Substitutions in a minibinder designed against a Pseudogymnoascus protein

The target was a transcription factor domain-containing protein from an unclassified Pseudogymnoascus fungus, and the sequence used may represent a single domain of it. The binder was a 65-residue helical minibinder. All structures and outcomes described here were computed, and none was tested by experiment.

Target sequence: MLDSRISSLIGSSKSSMWSTKDYLLGVQAMIIYQIIRLFDGDIRQRANAEAQFGILETWTSQLHSTSHTYYNESDTESPYQRWIFIESARRTVTMSFMVQAIYLILKDGFCTSVPQMTMLPVSVNGALWAASEDSWWETTFGLGGELITYQDFLMQWNGGQALYTGTYESILLGACKHNVRRPPLMLL

Starting binder sequence: MNEKISKAYAHLLDIYKARKSYPEEAEQYKEEIEAGVDYLKKKVKESGENAEEIIKQLDEIKKDL

Predicted starting complex, target first:
């Protein structure tokens, strides 16, 4: 049952000191439950999901702020594993914002956190996420890829730049259709 | 419909990729990922579209948890 699993997850966050890895895993799990409850749930499930946006926002903020410290302090992970963790954190933070923004725009017509979301980092070379470990090493020499803001990613795409467009990037691009960045030509 | 399916699918692919790189942590929140897989399989079957490859990938994700 979703309710008991969510209560257990939240209880875990209160009963132990979560590391950055715990926040990543917890936010990833909660995003799944929020998608199910907000977009396919009954009235009770949607109300519960709305009540728990604050918890998800707090976990997302912790994950975002601590991911840089994690990258600098780990000696036991390979550079590839460290990059996968950091890129996972970036993608997870952005997806967390996006789920809330899409829901609130559909419900209320706006979301006040959209400006904050568009300043989140996006990998310039999205193909690195799809790459094998060997290909990642050959491309990055252990240093990982270049970052831009989500806003700059959208500007490059609109400017005709050839950007990698996997499933995640398609979601980033699809979300911009709900922004006021492109005024609707059919409404006057 | 299609946007909700796409978001959940992209998120599950990202989780799967990340957890393959961290096999010792792969057991944490396994049930939550399984719930996402089961949800997506149901929604893909309900859509009636070209679903066979997506269901195959979801089954592989669930097997490797």
């Amino acid at each position: 049952m979703l309710d008991s699993r969510i209560s257990s997850l939240i209880g875990s966050s209160k009963s132990s000191m979560w590391s950055t890895k715990d926040y990543l895993l917890g936010v990833q799990a909660m995003i799944i439950y929020q998608i199910i409850r907000l977009f396919d749930g009954d009235i009770r499930q949607r109300a519960n999901a709305e009540a728990q946006f604050g918890i998800l926002e707090t976990w997302t903020s912790q994950l975002h702020s601590t991911s840089h410290t994690y990258y600098n302090e780990s000696d036991t992970e390979s550079p590839y594993q460290r990059w996968i963790f950091i890129e996972s954190a970036r993608r997870t933070v952005t997806m967390s914002f996006m789920v809330q923004a899409i829901y609130l725009i559909l419900k209320d017509g706006f979301c006040t956190s959209v400006p904050q979301m568009t300043m989140l980092p996006v990998s310039v070379n999205g193909a690195l996420w799809a790459a094998s470990e060997d290909s990642w090493w050959e491309t990055t020499f252990g240093l990982g890829g270049e970052l831009i803001t989500y806003q700059d990613f959208l500007m490059q795409w609109n400017g005709g730049q050839a950007l990698y467009t996997g499933t995640y990037e398609s979601i980033l691009l699809g979300a911009c259709k709900h922004n006021v960045r492109r005024p609707p030509l059919m409404l006057l | 419909m299609n946007e909700k399916i796409s978001k959940a699918y992209a998120h599950l692919l990202d989780i799967y990729k990340a957890r393959k790189s961290y096999p010792e942590e792969a057991e944490q929140y396994k049930e939550e990922i399984e719930a996402g897989v089961d949800y997506l399989k149901k929604k893909v079957k309900e859509s009636g579209e070209n679903a066979e490859e997506i269901i195959k990938q979801l089954d592989e994700i669930k097997k490797d948890l």

The site was mostly helical. It included a hydrophobic stretch formed by target Ile31, Ile32, Ile35, Ile36 and Phe39, a mixed polar and aromatic region around target Arg91 and Trp129, and a surface bearing target Lys21, Gln81 and Phe85. The binder met it with helix 1, helix 2 and the loop between them. Each variant carried a substitution in the binder and was compared with the working design, meaning the best design up to that point.

1. p.Tyr39Gln, in helix 2, made the modelled interaction much weaker. The tyrosine had rested against target Ile36 and Asp40, whereas the glutamine variant could not be placed reliably on the target. Glutamine is smaller and more polar, and probably could not replace the broad surface that the ring offered to the isoleucine.

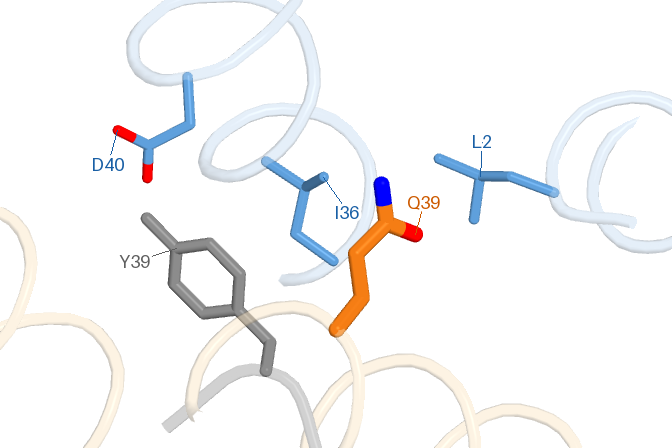
Binder p.Tyr39Gln near target Ile36 and Asp40, with the old side chain in gray, the new one in orange and target residues in blue. Throughout, dashed lines are the polar contacts of just the one model drawn; a bond that most other predictions lack is treated as absent in the text.

2. With p.Asp14Trp, in helix 1, predicted affinity fell sharply. The aspartate had lain against target Arg91 and Trp129, forming a salt bridge with the former and a hydrogen bond with the latter. No dependable binding arrangement emerged with tryptophan, which lacks the charge and oxygen acceptors for these bonds and may also have been too bulky.

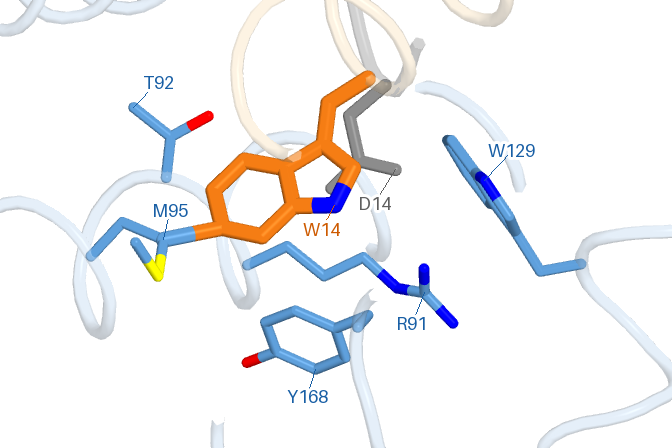
Binder p.Asp14Trp with target Arg91, Met95 and Trp129.

3. p.His11Asn, in helix 1, was predicted to be very harmful. The histidine had hydrogen bonded to the backbone of target Gln28 and touched that residue, Ile31 and Ile32. The asparagine variant's position on the target was uncertain. Asparagine can form hydrogen bonds, but it may have been too short to reach into this part of the site, and it favors helices poorly.

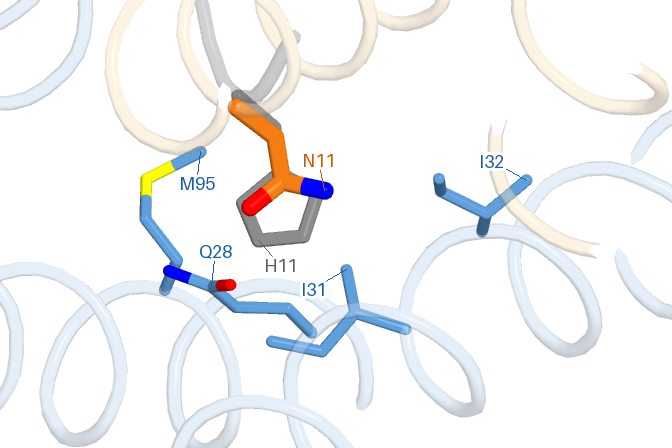
Binder p.His11Asn with target Gln28, Ile31 and Ile32.

4. p.Ala10Tyr, in helix 1, came out behind in the prediction. The tyrosine kept the alanine's contact with target Thr167 and added Ile171. Elsewhere, however, binder Asp14 lost its packing against target Arg91, and binder Lys17 lost its hydrogen bond to the backbone of target Ala131. The rigid ring may have nudged the helix away from these partners.

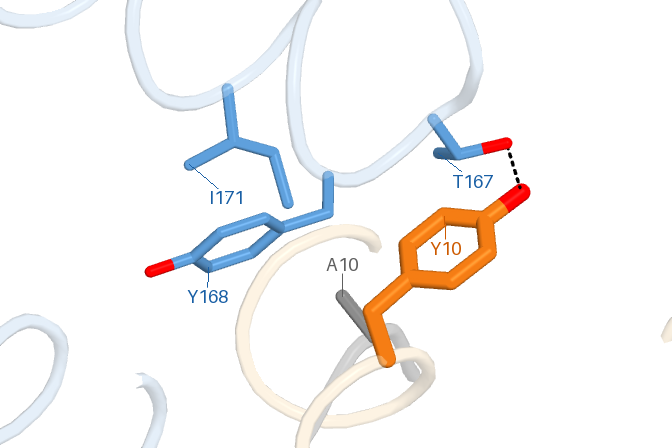
Binder p.Ala10Tyr with target Thr167, Tyr168 and Ile171.

5. For p.Leu12Asn, in helix 1, predicted affinity was far lower. The leucine had only grazed target Ile32, yet without it the complex could not be modelled with confidence. So slight a contact does not explain the result. The leucine may have helped hold the binder's own helices together, a role poorly suited to a small polar residue.

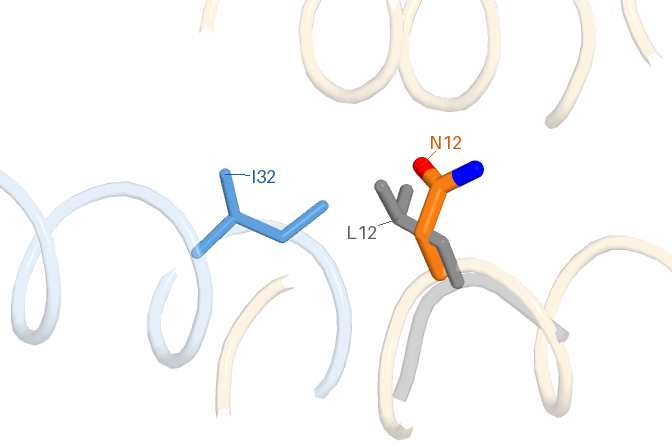
Binder p.Leu12Asn beside target Ile32.

6. p.Lys4Met, near the start of helix 1, made the modelled interaction stronger. The lysine had leaned on target Phe39 and hydrogen bonded to its backbone. Methionine gave up that bond but contacted target Ile35 and Ile102 as well as Phe39. Binder Lys7 also gained target Met98, while binder Ser21 lost target Ile84. A flexible, uncharged chain apparently suited this hydrophobic patch better than a charged one. The variant became the working design.

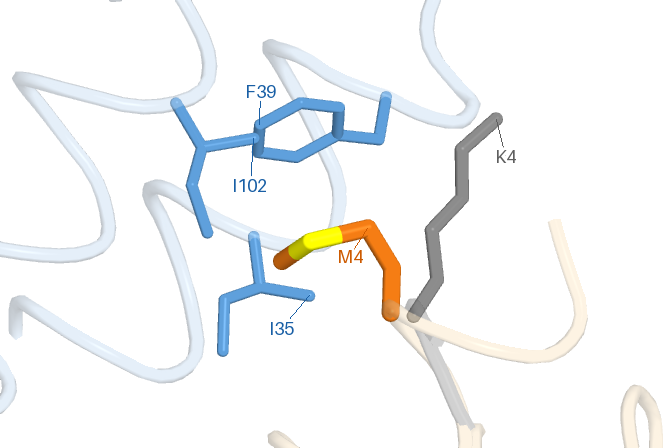
Binder p.Lys4Met with target Ile35, Phe39 and Ile102.

7. Predicted affinity increased greatly with p.Ala8Leu, one turn further along helix 1. Both side chains touched target Ile35, but the larger leucine presumably filled the space beside it more completely. Binder His11 picked up contact with target Ile32 and binder Ser21 regained target Ile84, while a backbone hydrogen bond between binder Glu31 and target Arg5 disappeared. The substitution was carried forward with p.Lys4Met.

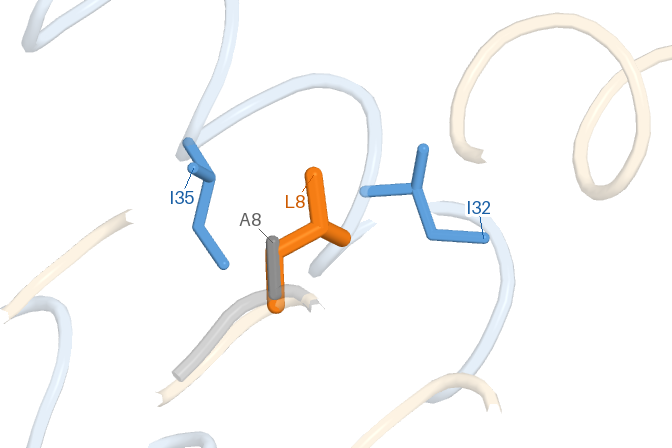
Binder p.Ala8Leu with target Ile32 and Ile35.

8. p.Asp14Lys, in helix 1, came out far behind in the prediction. In place of the aspartate's bonds to target Arg91 and Trp129, it put a positive charge where the arginine would be expected to repel it, and no reliable complex was obtained. Together with the tryptophan variant, this suggested that the position needed a compact, negatively charged side chain.

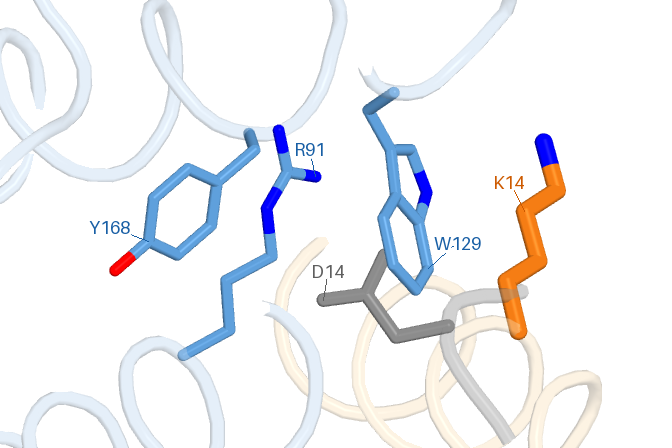
Binder p.Asp14Lys with target Arg91, Trp129 and Tyr168.

9. p.Glu25Leu, in the loop, was predicted to be helpful. In the working design, the glutamate had simply rested against target Leu25. The new leucine lay instead against target Lys21, Leu24 and Phe85, probably a better match for their nonpolar surfaces. Nearby, binder Tyr22 gained a hydrogen bond to target Tyr70, and binder Glu24 gained a backbone hydrogen bond with target Lys21. Binder Ser21 gained contact with target Tyr80 but lost a backbone hydrogen bond with target Gln81. The substitution joined the working design.

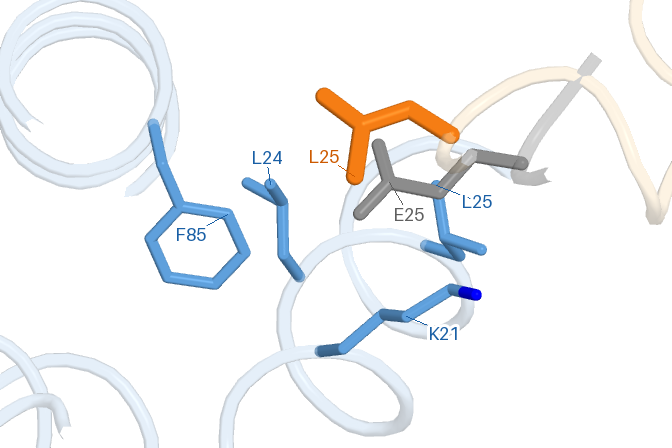
Binder p.Glu25Leu with target Lys21, Leu24, Leu25 and Phe85.

10. p.His11Gln, in helix 1, left predicted affinity about the same. The histidine had contacted target Gln28, Ile31, Ile32 and Met95 and bonded to the Gln28 backbone, but glutamine retained only Ile31. Binder Glu31 gained a salt bridge with target Arg5, and binder Leu25 lost target Leu24. Histidine and its hydrogen bond were thus dispensable in this model. Glutamine's greater length and helix preference may explain why it fared differently from asparagine, although asparagine was tried in an earlier working design. The histidine was kept.

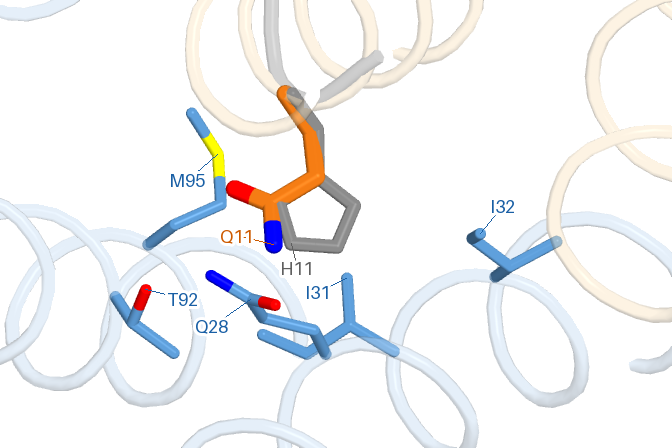
Binder p.His11Gln with target Gln28, Ile31, Ile32 and Met95.

11. The modelled interaction became weaker with p.Glu32Tyr, in helix 2. The glutamate had touched target Ala29 and Tyr33 and hydrogen bonded to Tyr33. Tyrosine bonded to target Gln28 instead and extended its packing to Gln28 and Ile32, and binder Glu24 formed a salt bridge with target Lys21. However, binder Tyr29 lost its contacts with target Gly26 and Ala29, suggesting that the new ring crowded out an existing one.

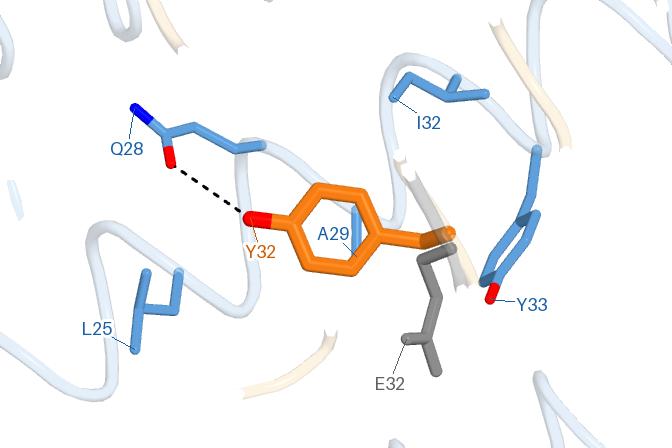
Binder p.Glu32Tyr with target Gln28, Ala29, Ile32 and Tyr33.

12. p.Tyr22Arg, in the loop, was predicted to be harmless but was not adopted. The tyrosine had hydrogen bonded to target Tyr70, Asn72 and Glu77. Arginine kept the Tyr70 bond and the packing against target Gln81 and Phe85, formed a salt bridge with Glu77, bonded to the Gln81 backbone and reached target Ile84. Neighboring contacts were both gained and lost. Each residue carries hydrogen bond donors at the end of a long side chain, which may explain why either served.

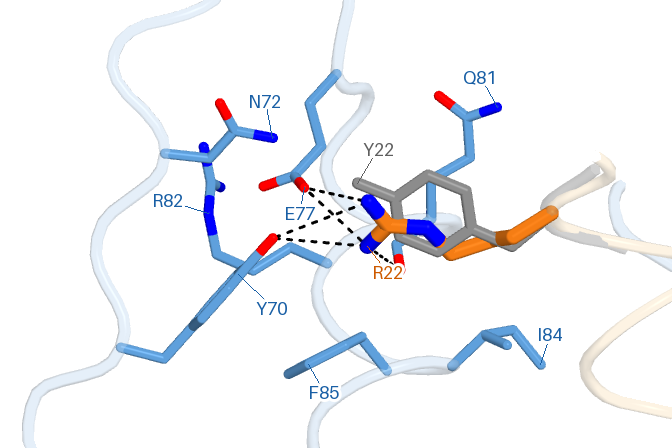
Binder p.Tyr22Arg with target Tyr70, Glu77, Gln81 and Phe85.

13. Predicted affinity was essentially unchanged by p.Glu3Gln, in helix 1. The glutamate had only brushed target Ile102, Leu173 and Cys176, and glutamine made no persistent contact. A salt bridge appeared between binder Glu24 and target Lys21, without evident benefit. Charge seemed to matter little at this peripheral position, and the working design stood.

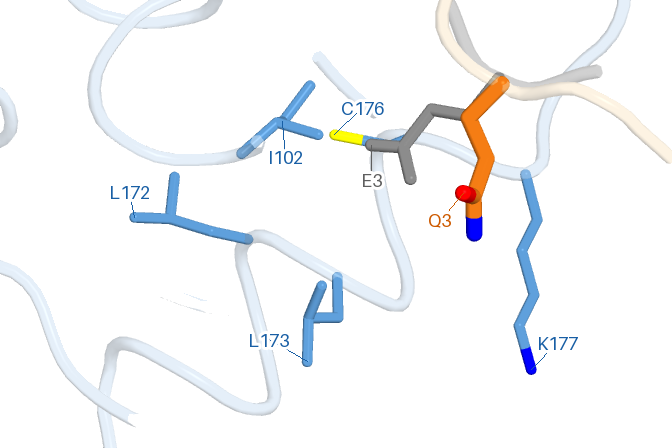
Binder p.Glu3Gln with target Ile102, Leu173 and Cys176.

14. p.Tyr39Lys, in helix 2, caused a large decrease in predicted affinity. Lysine still touched target Ile36 and formed a salt bridge with target Asp40, and binder Glu31 paired with target Arg5. However, binder Met4 lost contact with target Val99, and binder Glu27 lost its salt bridge with target Lys21. As with glutamine, a slender polar chain appeared to be a poor replacement for the ring, even with a complementary charge.

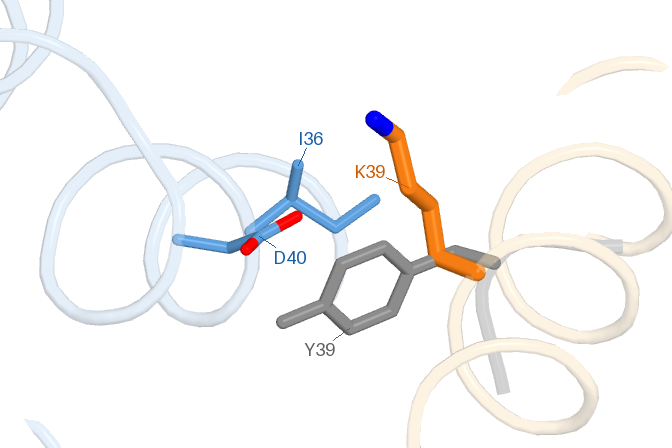
Binder p.Tyr39Lys with target Ile36 and Asp40.

15. p.Glu24Trp, in the loop, came out level in the prediction and was not retained. Tryptophan preserved the backbone hydrogen bond with target Lys21 and added packing against target Lys21, Tyr70, Asn72 and Phe85, while binder Glu31 engaged target Arg5. Meanwhile, binder Tyr22 lost its bond to target Tyr70, and binder Leu25 lost target Lys21 and Leu24. The ring seemed largely to take over surface that its neighbors had already used.

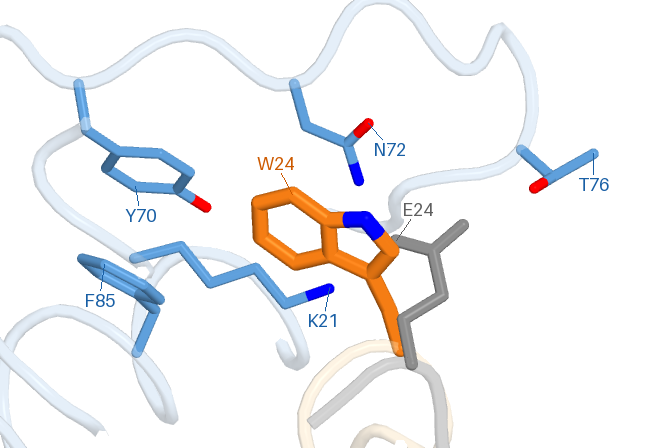
Binder p.Glu24Trp with target Lys21, Tyr70, Asn72 and Phe85.

16. With p.Gln28Asn, in the loop, the modelled interaction stayed about as strong. The binder's glutamine had touched target Leu25, whereas the shorter asparagine had no lasting partner on the target. That contact apparently contributed little, and the working design was unchanged.

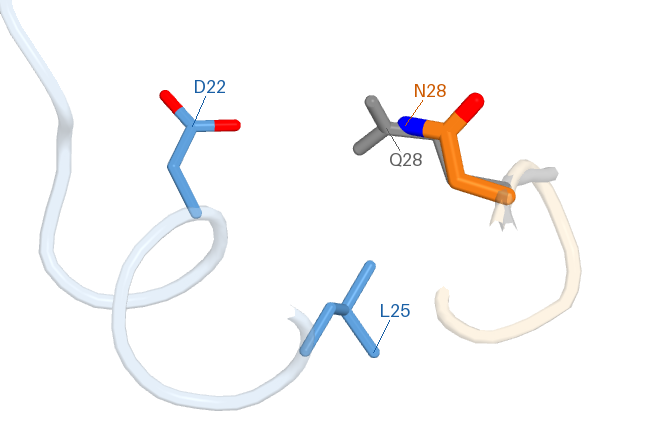
Binder p.Gln28Asn with target Asp22 and Leu25.

17. p.Ala10Met, in helix 1, was predicted to be neutral and was not carried forward. The alanine by then had no consistent target contact. Methionine reached target Met95, and binder Glu31 formed a salt bridge with target Arg5. The flexible chain may have been easier to accommodate than the earlier tyrosine, but neither larger residue improved the prediction.

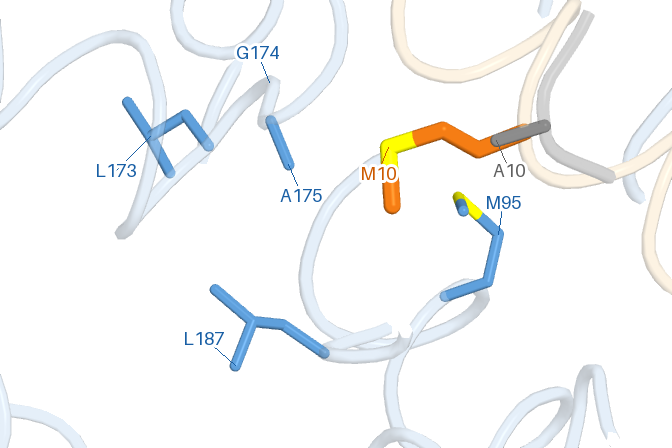
Binder p.Ala10Met with target Met95, Leu173 and Leu187.

The best design overall was p.Lys4Met + p.Ala8Leu + p.Glu25Leu. Its interface was modelled with confidence, and its predicted affinity was far higher than that of the starting binder.

Final binder sequence: MNEMISKLYAHLLDIYKARKSYPELAEQYKEEIEAGVDYLKKKVKESGENAEEIIKQLDEIKKDL

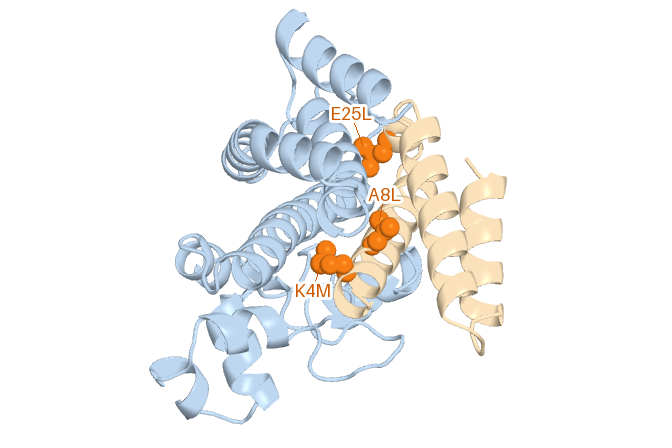
The whole final complex, with the target in pale blue, the binder in pale orange and the side chains that differ from the start as orange spheres.

The predictions favored medium-sized hydrophobic side chains where the binder faced nonpolar target surface. These were methionine at binder position 4, against target Ile35, Phe39, Val99 and Ile102; leucine at position 8, against target Ile32 and Ile35; and leucine at position 25, against target Lys21, Leu24 and Phe85. They also favored keeping binder Asp14 as an acidic partner for target Arg91 and Trp129, the ring of binder Tyr39 against target Ile36, and binder Leu12, possibly for the fold. Binder position 11 accepted histidine or glutamine, and position 22 accepted tyrosine or arginine, while positions 3, 24 and 28 tolerated the changes tried.

The predictions disfavored a bulky or positive residue at binder position 14, asparagine at 11 or 12, and flexible polar chains at 39. Tyrosine at 10 or 32 was also disfavored, adding contacts of its own while neighboring binder residues lost theirs. Overall, the modelled target preferred a closer hydrophobic fit that left the surrounding interactions largely in place.